The target is a RelE/ParE family plasmid stabilization system protein from Parabacteroides.

Target sequence: MKIKWSKQAEIVLDEVIQYGELTFGTKATTKLILRIEQCCSLLAIYPRMGNIEPLLCDLDKEYRSWVVHKHYKIIYVIYEAQDEIYIVDLWDTRQEPDKLILFK

Starting nanobody, numbered sequentially along the chain: QVQLVESGGGLVQAGGSLRLSCAASGFTFSDGDMWWYRQAPGKEREWVAAIYSDDGRTWYADSVKGRFTISRDNAKNTVYLQMNSLKPEDTAVYYCNVWYVTDDDTLEDYWGQGTQVTVSA

Here is the predicted structure of the unmutated complex.
């Protein structure tokens, strides 16, 4: 499957990387980036690797998540007809669920 | 030199259990994210389970969720795969795999040679 990122998720990714480099240093930020890259490569092959996200289970789409850091997870949807994995958000799990892009 | 050595495979009847081990050396084990894959004859290699190095979070393929448990023992530099309620479709060579960031800030991955699991009806 092809991986597509929402524009908002790309913005959040850039912010998380900049924050990490300034706050936690290069090694920790590099590990986060590599885990995100690895997640995307695996989701392209194994679309259902992420669990169905329980905080989003009542919505009109089947949202799935993959934890890439203790404070971050990728939120995505599988579009079977387009052969596409759509990355909706990179969620800071310390924030309330109503702050996700899909609720704004 | 990074080495991963799987063991614990064998022949088991359907409904049985096996525990696979992967002994690791040549890197700081507590920095490595550990993975299990399997490959059945004539099929592509498929992901089975993963465990992160920092918080010990685990993930499982849907086909094994609830039956398999991945764990790690940093004191023994070993990752385990407990396989319960085995089915004939679990028959495969099982590989462990590690991903870690080197001192040169590059991502490297390494694979073991695999261990055969055969589940008879």
């Amino acid at each position: 499957m092809k991986i597509k990122w929402s524009k908002q998720a790309e913005i959040v990714l850039d912010e998380v990387i900049q924050y990490g480099e300034l706050t936690f240093g290069t090694k920790a930020t590099t590990k986060l980036i590599l885990r995100i890259e690895q997640c995307c490569s695996l989701l392209a092959i194994y679309p259902r690797m992420g669990n169905i996200e329980p905080l989003l289970c009542d919505l009109d789409k089947e949202y799935r998540s993959w934890v890439v850091h203790k404070h971050y997870k990728i939120i995505y949807v599988i579009y079977e007809a387009q052969d596409e994995i759509y990355i909706v958000d990179l969620w800071d799990t310390r924030q309330e669920p109503d702050k996700l892009i899909l609720f704004k | 030199q990074v080495q991963l050595v799987e063991s614990g495979g064998g022949l088991v009847q359907a409904g049985g259990s096996l525990r696979l081990s992967c002994a690791a050396s040549g890197f700081t084990f507590s920095d490595g994210d550990m993975w299990w894959y399997r490959q059945a004859p004539g099929k592509e290699r498929e992901w089975v389970a993963a465990i992160y190095s920092d918080d010990g979070r685990t993930w499982y393929a849907d086909s094994v969720k609830g039956r398999f448990t991945i764990s790690r023992d940093n004191a023994k530099n070993t990752v385990y795969l407990q396989m319960n309620s085995l089915k004939p479709e679990d028959t495969a060579v099982y590989y462990c795999n590690v991903w870690y960031v080197t001192d040169d800030d590059t991502l490297e991955d390494y694979w073991g040679q695999g261990t055969q699991v055969t589940v008879s009806a």

All structures and outcomes here are computed predictions, and none has been measured in an experiment.

## Step 1: Y52Q

The swap Y52Q, in CDR2, is expected to reduce affinity sharply. In the starting design, our first parent, Y52 lies against target R35 and V68 and hydrogen bonds to target W66 and the backbone of V67. With glutamine, no reliable binding pose emerges, suggesting that a flexible amide cannot replace the ring and its hydroxyl.

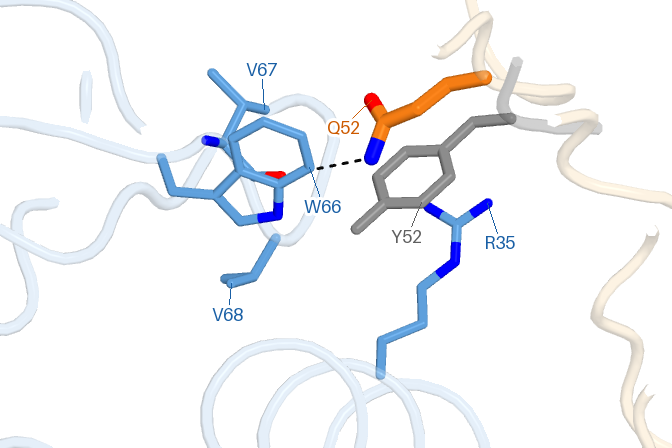
Y52Q beside target R35, W66, V67 and V68, with the old side chain gray, the new one orange and target residues blue. Only one of the repeated predictions is pictured each time, with dashes for its possible hydrogen bonds; only those that persist from model to model count as bonds in the text.

## Step 2: D105L + L107Y

D105L + L107Y, in CDR3, gives a better predicted binder and becomes the parent. Where D105 only grazes target T26, leucine rests against K27 and T30 on a target helix. Y107 keeps the contact with target L34 and extends to Q38. Elsewhere, binder Y37, W59 and V101 pick up target Y46, N51 and L34, respectively. Fuller coverage of the helix plausibly helps, though neither swap can be credited alone.

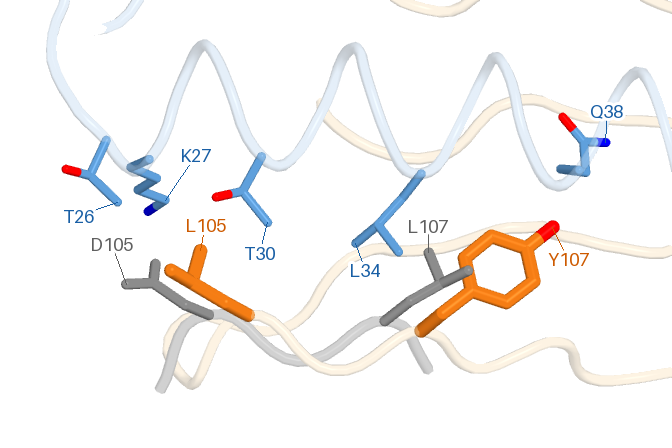
D105L + L107Y with target T26, K27, T30, L34 and Q38.

## Step 3: Y52H + R57M

With Y52H + R57M in CDR2, the nanobody is predicted to bind worse. H52 touches and hydrogen bonds to target R35 but loses the tyrosine's contacts with strand residues W66, V67 and V68. M57 meets target V67 just as arginine does. The lost strand contacts are a likely cost, although this pair cannot separate the swaps.

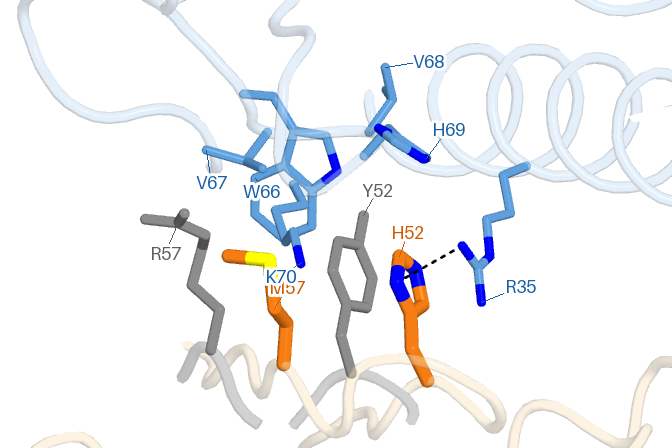
Y52H + R57M with target R35 and W66 through K70.

## Step 4: D54G

D54G makes a much poorer predicted binder. In the parent, this CDR2 aspartate forms a salt bridge with target R35, whereas the variant cannot be placed on the target with confidence. Glycine removes the charge and may also loosen the loop.

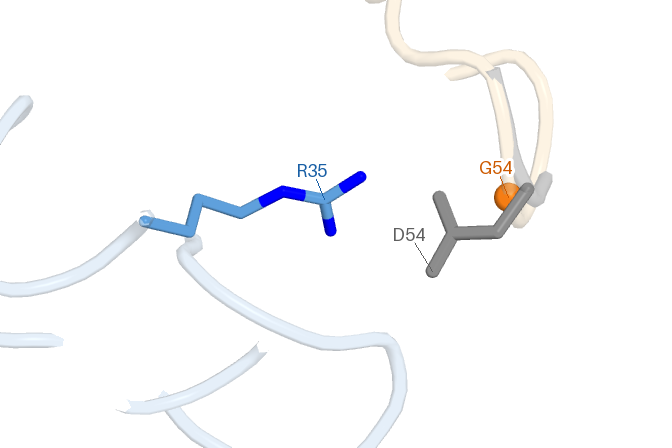
D54G near target R35, with the variant laid onto the parent's pose.

## Step 5: R57S

R57S is expected to reduce affinity. The binder's arginine lies against target V67, while serine makes no lasting contact, and binder Y37 and W59 lose target Y46 and N51. Since methionine also reaches V67, that contact probably depends more on side-chain length than on charge.

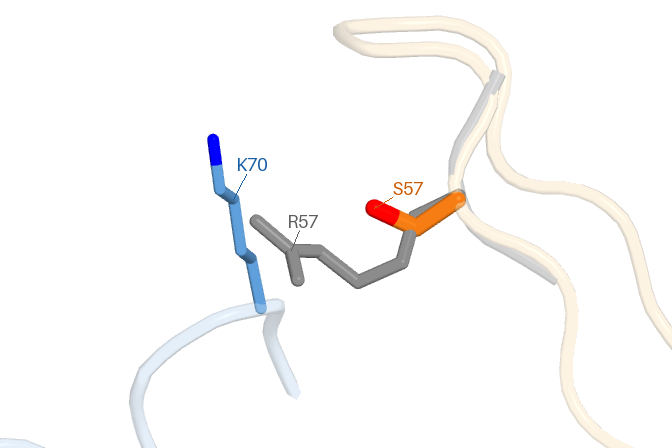
R57S near target K70, with the parent laid onto the new pose.

## Step 6: V101E

The CDR3 variant V101E is predicted to bind worse. Valine sits against target K31 and L34, and glutamate keeps only L34. Binder D103 and L105 also let go of target K27. An acid near lysines may look attractive, but no salt bridge appears, and a charge probably sits poorly beside the target's leucine.

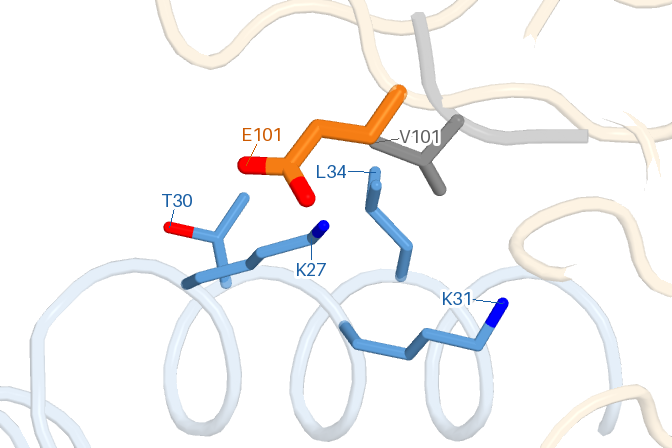
V101E with target K27, T30, K31 and L34.

## Step 7: Y52H

On its own, Y52H yields a much poorer predicted binder. Histidine hydrogen bonds to target R35 but again loses the W66 to V68 strand, presumably because it lacks tyrosine's reach. The penalty is larger than in step 3, so R57M seems to soften it, for reasons the contacts leave unclear.

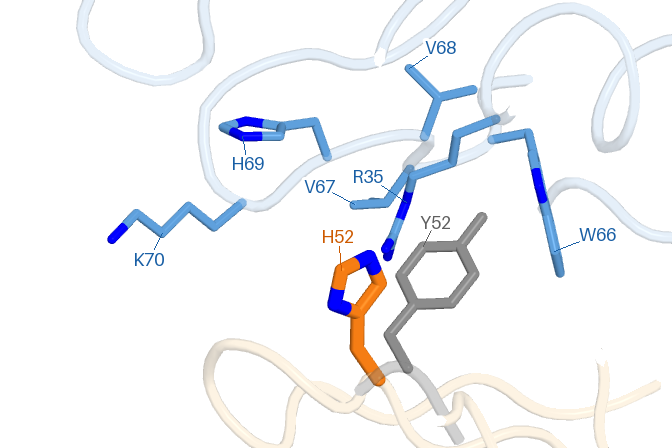
Y52H with target R35 and W66 through K70.

## Step 8: S53R

S53R, also in CDR2, is expected to reduce affinity greatly. The parent's serine just brushes target R35, and with arginine the complex has no dependable pose. A bulky cation here may crowd and repel R35, the partner of the binder's neighbouring D54.

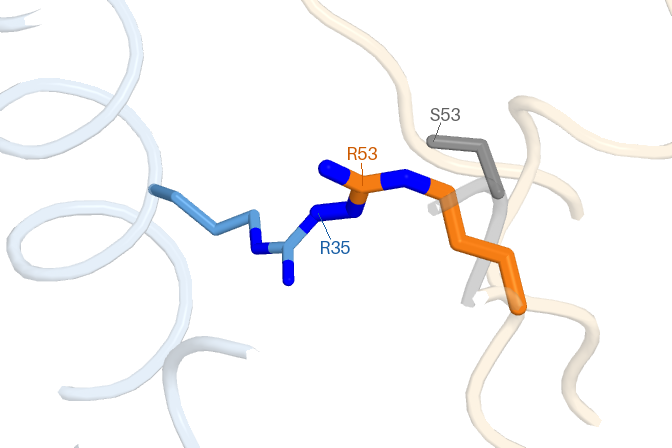
S53R beside target R35.

## Step 9: D54T + D103E

Combining D54T + D103E gives a design predicted to bind far worse. In the parent, D54 pairs with target R35, and D103 in CDR3 pairs with target K27. The variant's placement is too uncertain to show new contacts. Losing the charge at 54 would fit step 4, but the longer acid at 103 could contribute.

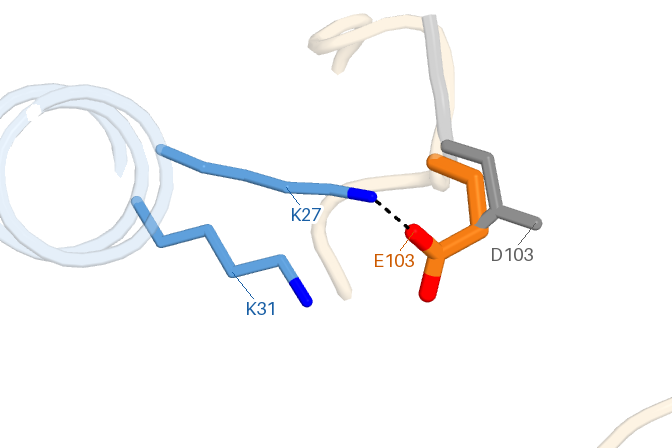
D103E with target K27 and K31.

## Step 10: D103G

D103G is expected to enhance affinity greatly, and it joins D105L + L107Y in the parent. The salt bridge to target K27 disappears, and glycine only skims target T30. Nearby, binder W99 gains target L34 and R35, while binder L105 trades target K27 for I33. Binder W59 and Y107 lose target N51 and Q38.

Glycine allows backbone angles that other residues resist, so it may let CDR3 seat its hydrophobic side chains better on the helix. A salt bridge can be worth less than the packing that becomes possible without it.

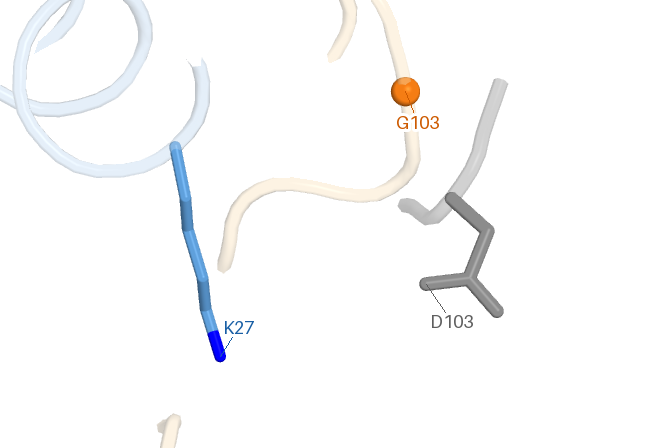
D103G near target K27.

## Step 11: D54E + D104I

Against the new parent, D54E + D104I is predicted to bind much worse. E54 keeps the salt bridge to target R35 and adds target K31. I104 grazes target T30, where D104 has no stable partner. Meanwhile, binder L105 and Y107 lose target I33 and L34. That lost packing may outweigh the added charge pairing, and either swap could be responsible.

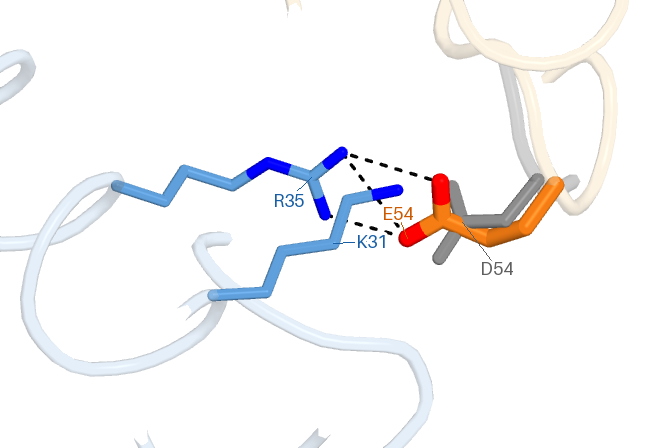
D54E with target K31 and R35.

## Step 12: W99Q

A far poorer predicted binder results from W99Q in CDR3. Tryptophan spreads across target K31, L34, R35 and Q38, whereas glutamine reaches only Q38, to which it hydrogen bonds. Binder framework residues Y37 and R45 also lose target Y46. A polar contact apparently cannot make up for a broad ring lying across neighbouring helical turns.

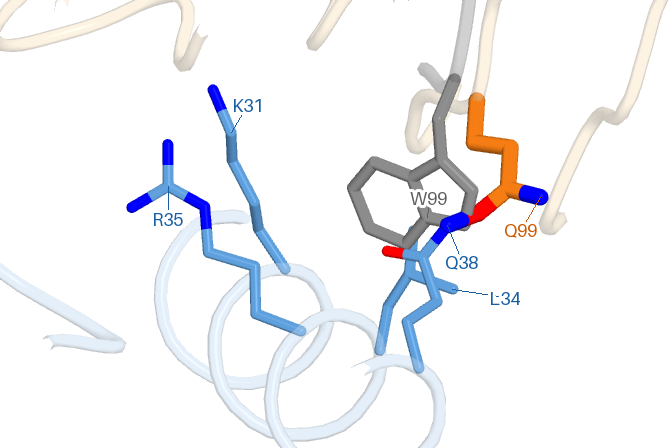
W99Q with target K31, L34, R35 and Q38.

## Step 13: Y52S

Y52S is expected to reduce affinity severely. The parent's tyrosine leans on target R35 and hydrogen bonds to target W66 and the V67 backbone, while the serine variant finds no convincing pose. A hydroxyl alone seems insufficient without the ring that carries it out to the strand.

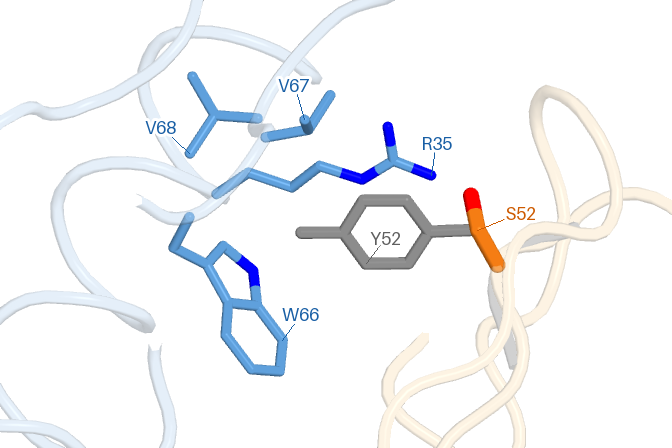
Y52S laid onto the parent's pose, with target R35, W66, V67 and V68.

## Step 14: D104Y + L105A

The pair D104Y + L105A is predicted to bind worse. Binder position 104 makes no persistent contact as either aspartate or tyrosine. At 105, leucine's packing against target T30 and I33 gives way to alanine's faint touch on T30 and L34. The smaller hydrophobic surface is the likelier cause, though Y104 could alter the loop.

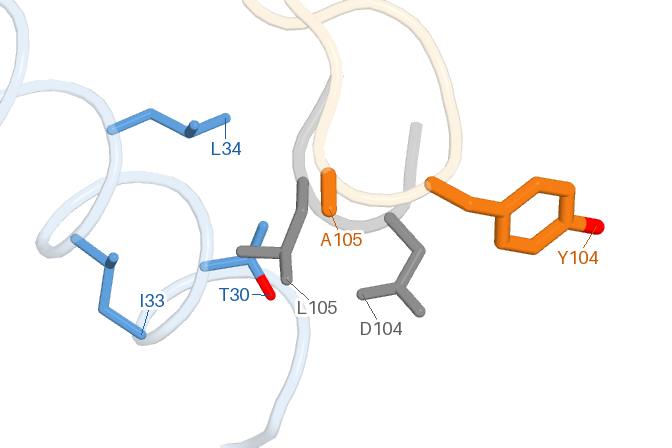
D104Y + L105A with target T30, I33 and L34.

## Step 15: W59M

W59M, in CDR2, leaves predicted affinity about unchanged, and the parent keeps tryptophan. Methionine holds on to target W66 but gives up V67, against which binder Y52 now packs. Binder W35 also gains target Q38. A flexible nonpolar side chain appears adequate here, perhaps because its neighbours compensate.

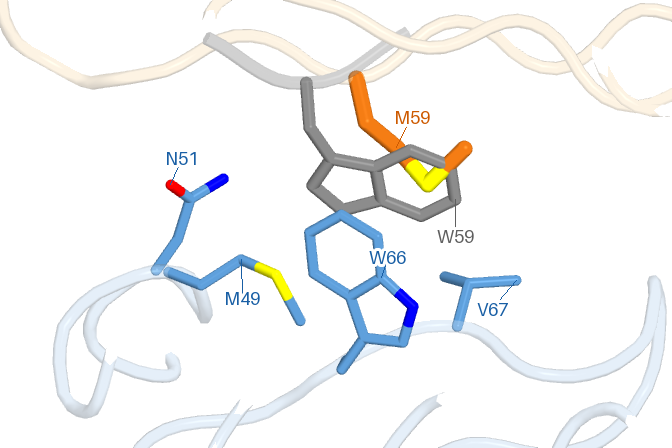
W59M with target M49, N51, W66 and V67.

## Step 16: W99M + L105F

W99M + L105F is a much poorer predicted binder. M99 retains target L34 and Q38 but loses K31 and R35. F105 keeps target I33, reaches E21 and T26, and makes a backbone hydrogen bond with T30. As in step 12, binder Y37 and R45 lose target Y46. The resemblance points toward the missing tryptophan, without clearing F105.

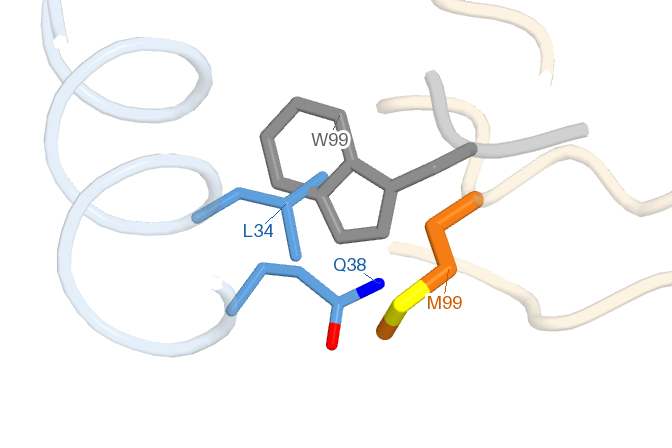
W99M near target L34 and Q38, with the parent laid onto the new pose.

## Step 17: L105W

With L105W, the design is predicted to bind about as well as the parent, so leucine stays. Tryptophan covers the same target residues, T30 and I33, while binder Y107 loses target L34. There seems to be room for a larger hydrophobic group, but no net benefit.

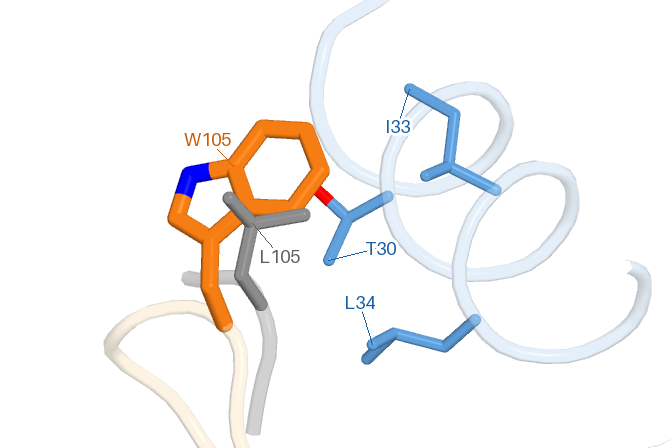
L105W with target T30, I33 and L34.

## Step 18: V101F + L105V

V101F + L105V is expected to reduce affinity markedly. F101 meets target K31 and L34 as valine does, but V105 loses target I33 and only brushes T30 and L34. Binder Y52 and S53 lose hydrogen bonds to target V67 and K31, respectively, and binder W99 loses target L34. Added bulk at 101 may displace neighbours, shortening 105 may weaken its packing, or both.

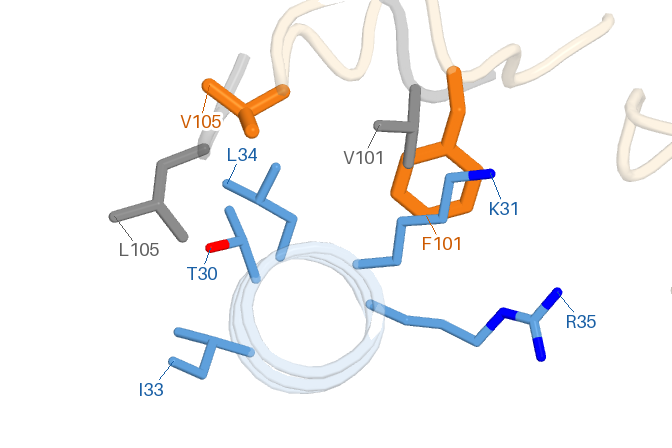
V101F + L105V with target T30, K31, I33, L34 and R35.

## Step 19: Y52H + D54K

The nanobody carrying Y52H + D54K is predicted to bind far worse. No trustworthy pose replaces the parent's, in which Y52 hydrogen bonds to the target strand and D54 pairs with target R35. Histidine alone is already costly in step 7, and lysine probably adds repulsion from R35.

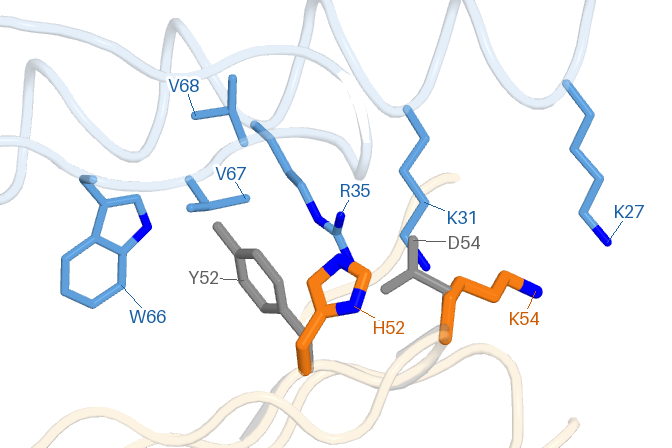
Y52H + D54K laid onto the parent's pose, with target K27, K31, R35 and W66 through V68.

## What the predictions favor

The best design carries D103G + D105L + L107Y and is predicted to bind far better than the starting nanobody, with a confidently modelled interface.

Final sequence: QVQLVESGGGLVQAGGSLRLSCAASGFTFSDGDMWWYRQAPGKEREWVAAIYSDDGRTWYADSVKGRFTISRDNAKNTVYLQMNSLKPEDTAVYYCNVWYVTGDLTYEDYWGQGTQVTVSA

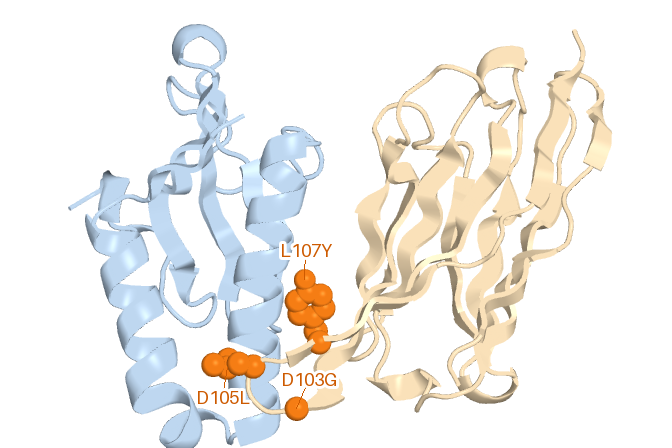
The final complex, with the target pale blue, the binder pale orange and the changes D103G, D105L and L107Y as orange spheres.

The predictions favor a binder that meets the target helix's positive charges with acids in CDR1 and CDR2: D31 at target K27, D33 at K31 and R35, and D54 at R35. They favor a small residue such as serine at binder position 53, and tyrosine at 52 to link the helix to the target strand. Along that strand, a long side chain suits binder position 57, and either tryptophan or methionine serves at 59. Binder W35, Y37, R45 and W47 extend the interface over target L42, Y46, M49 and W66.

In CDR3, the preference is for hydrophobic coverage of the helix: broad W99, compact V101, leucine or tryptophan at 105, and Y107 against target L34, with glycine preferred to aspartate at 103. The predictions argue against shrinking Y52 or W99, replacing D54, or placing arginine at 53, serine at 57 or glutamate at 101. Small residues at 105 and bulk at 101 also look unfavorable, though that evidence comes only from paired swaps.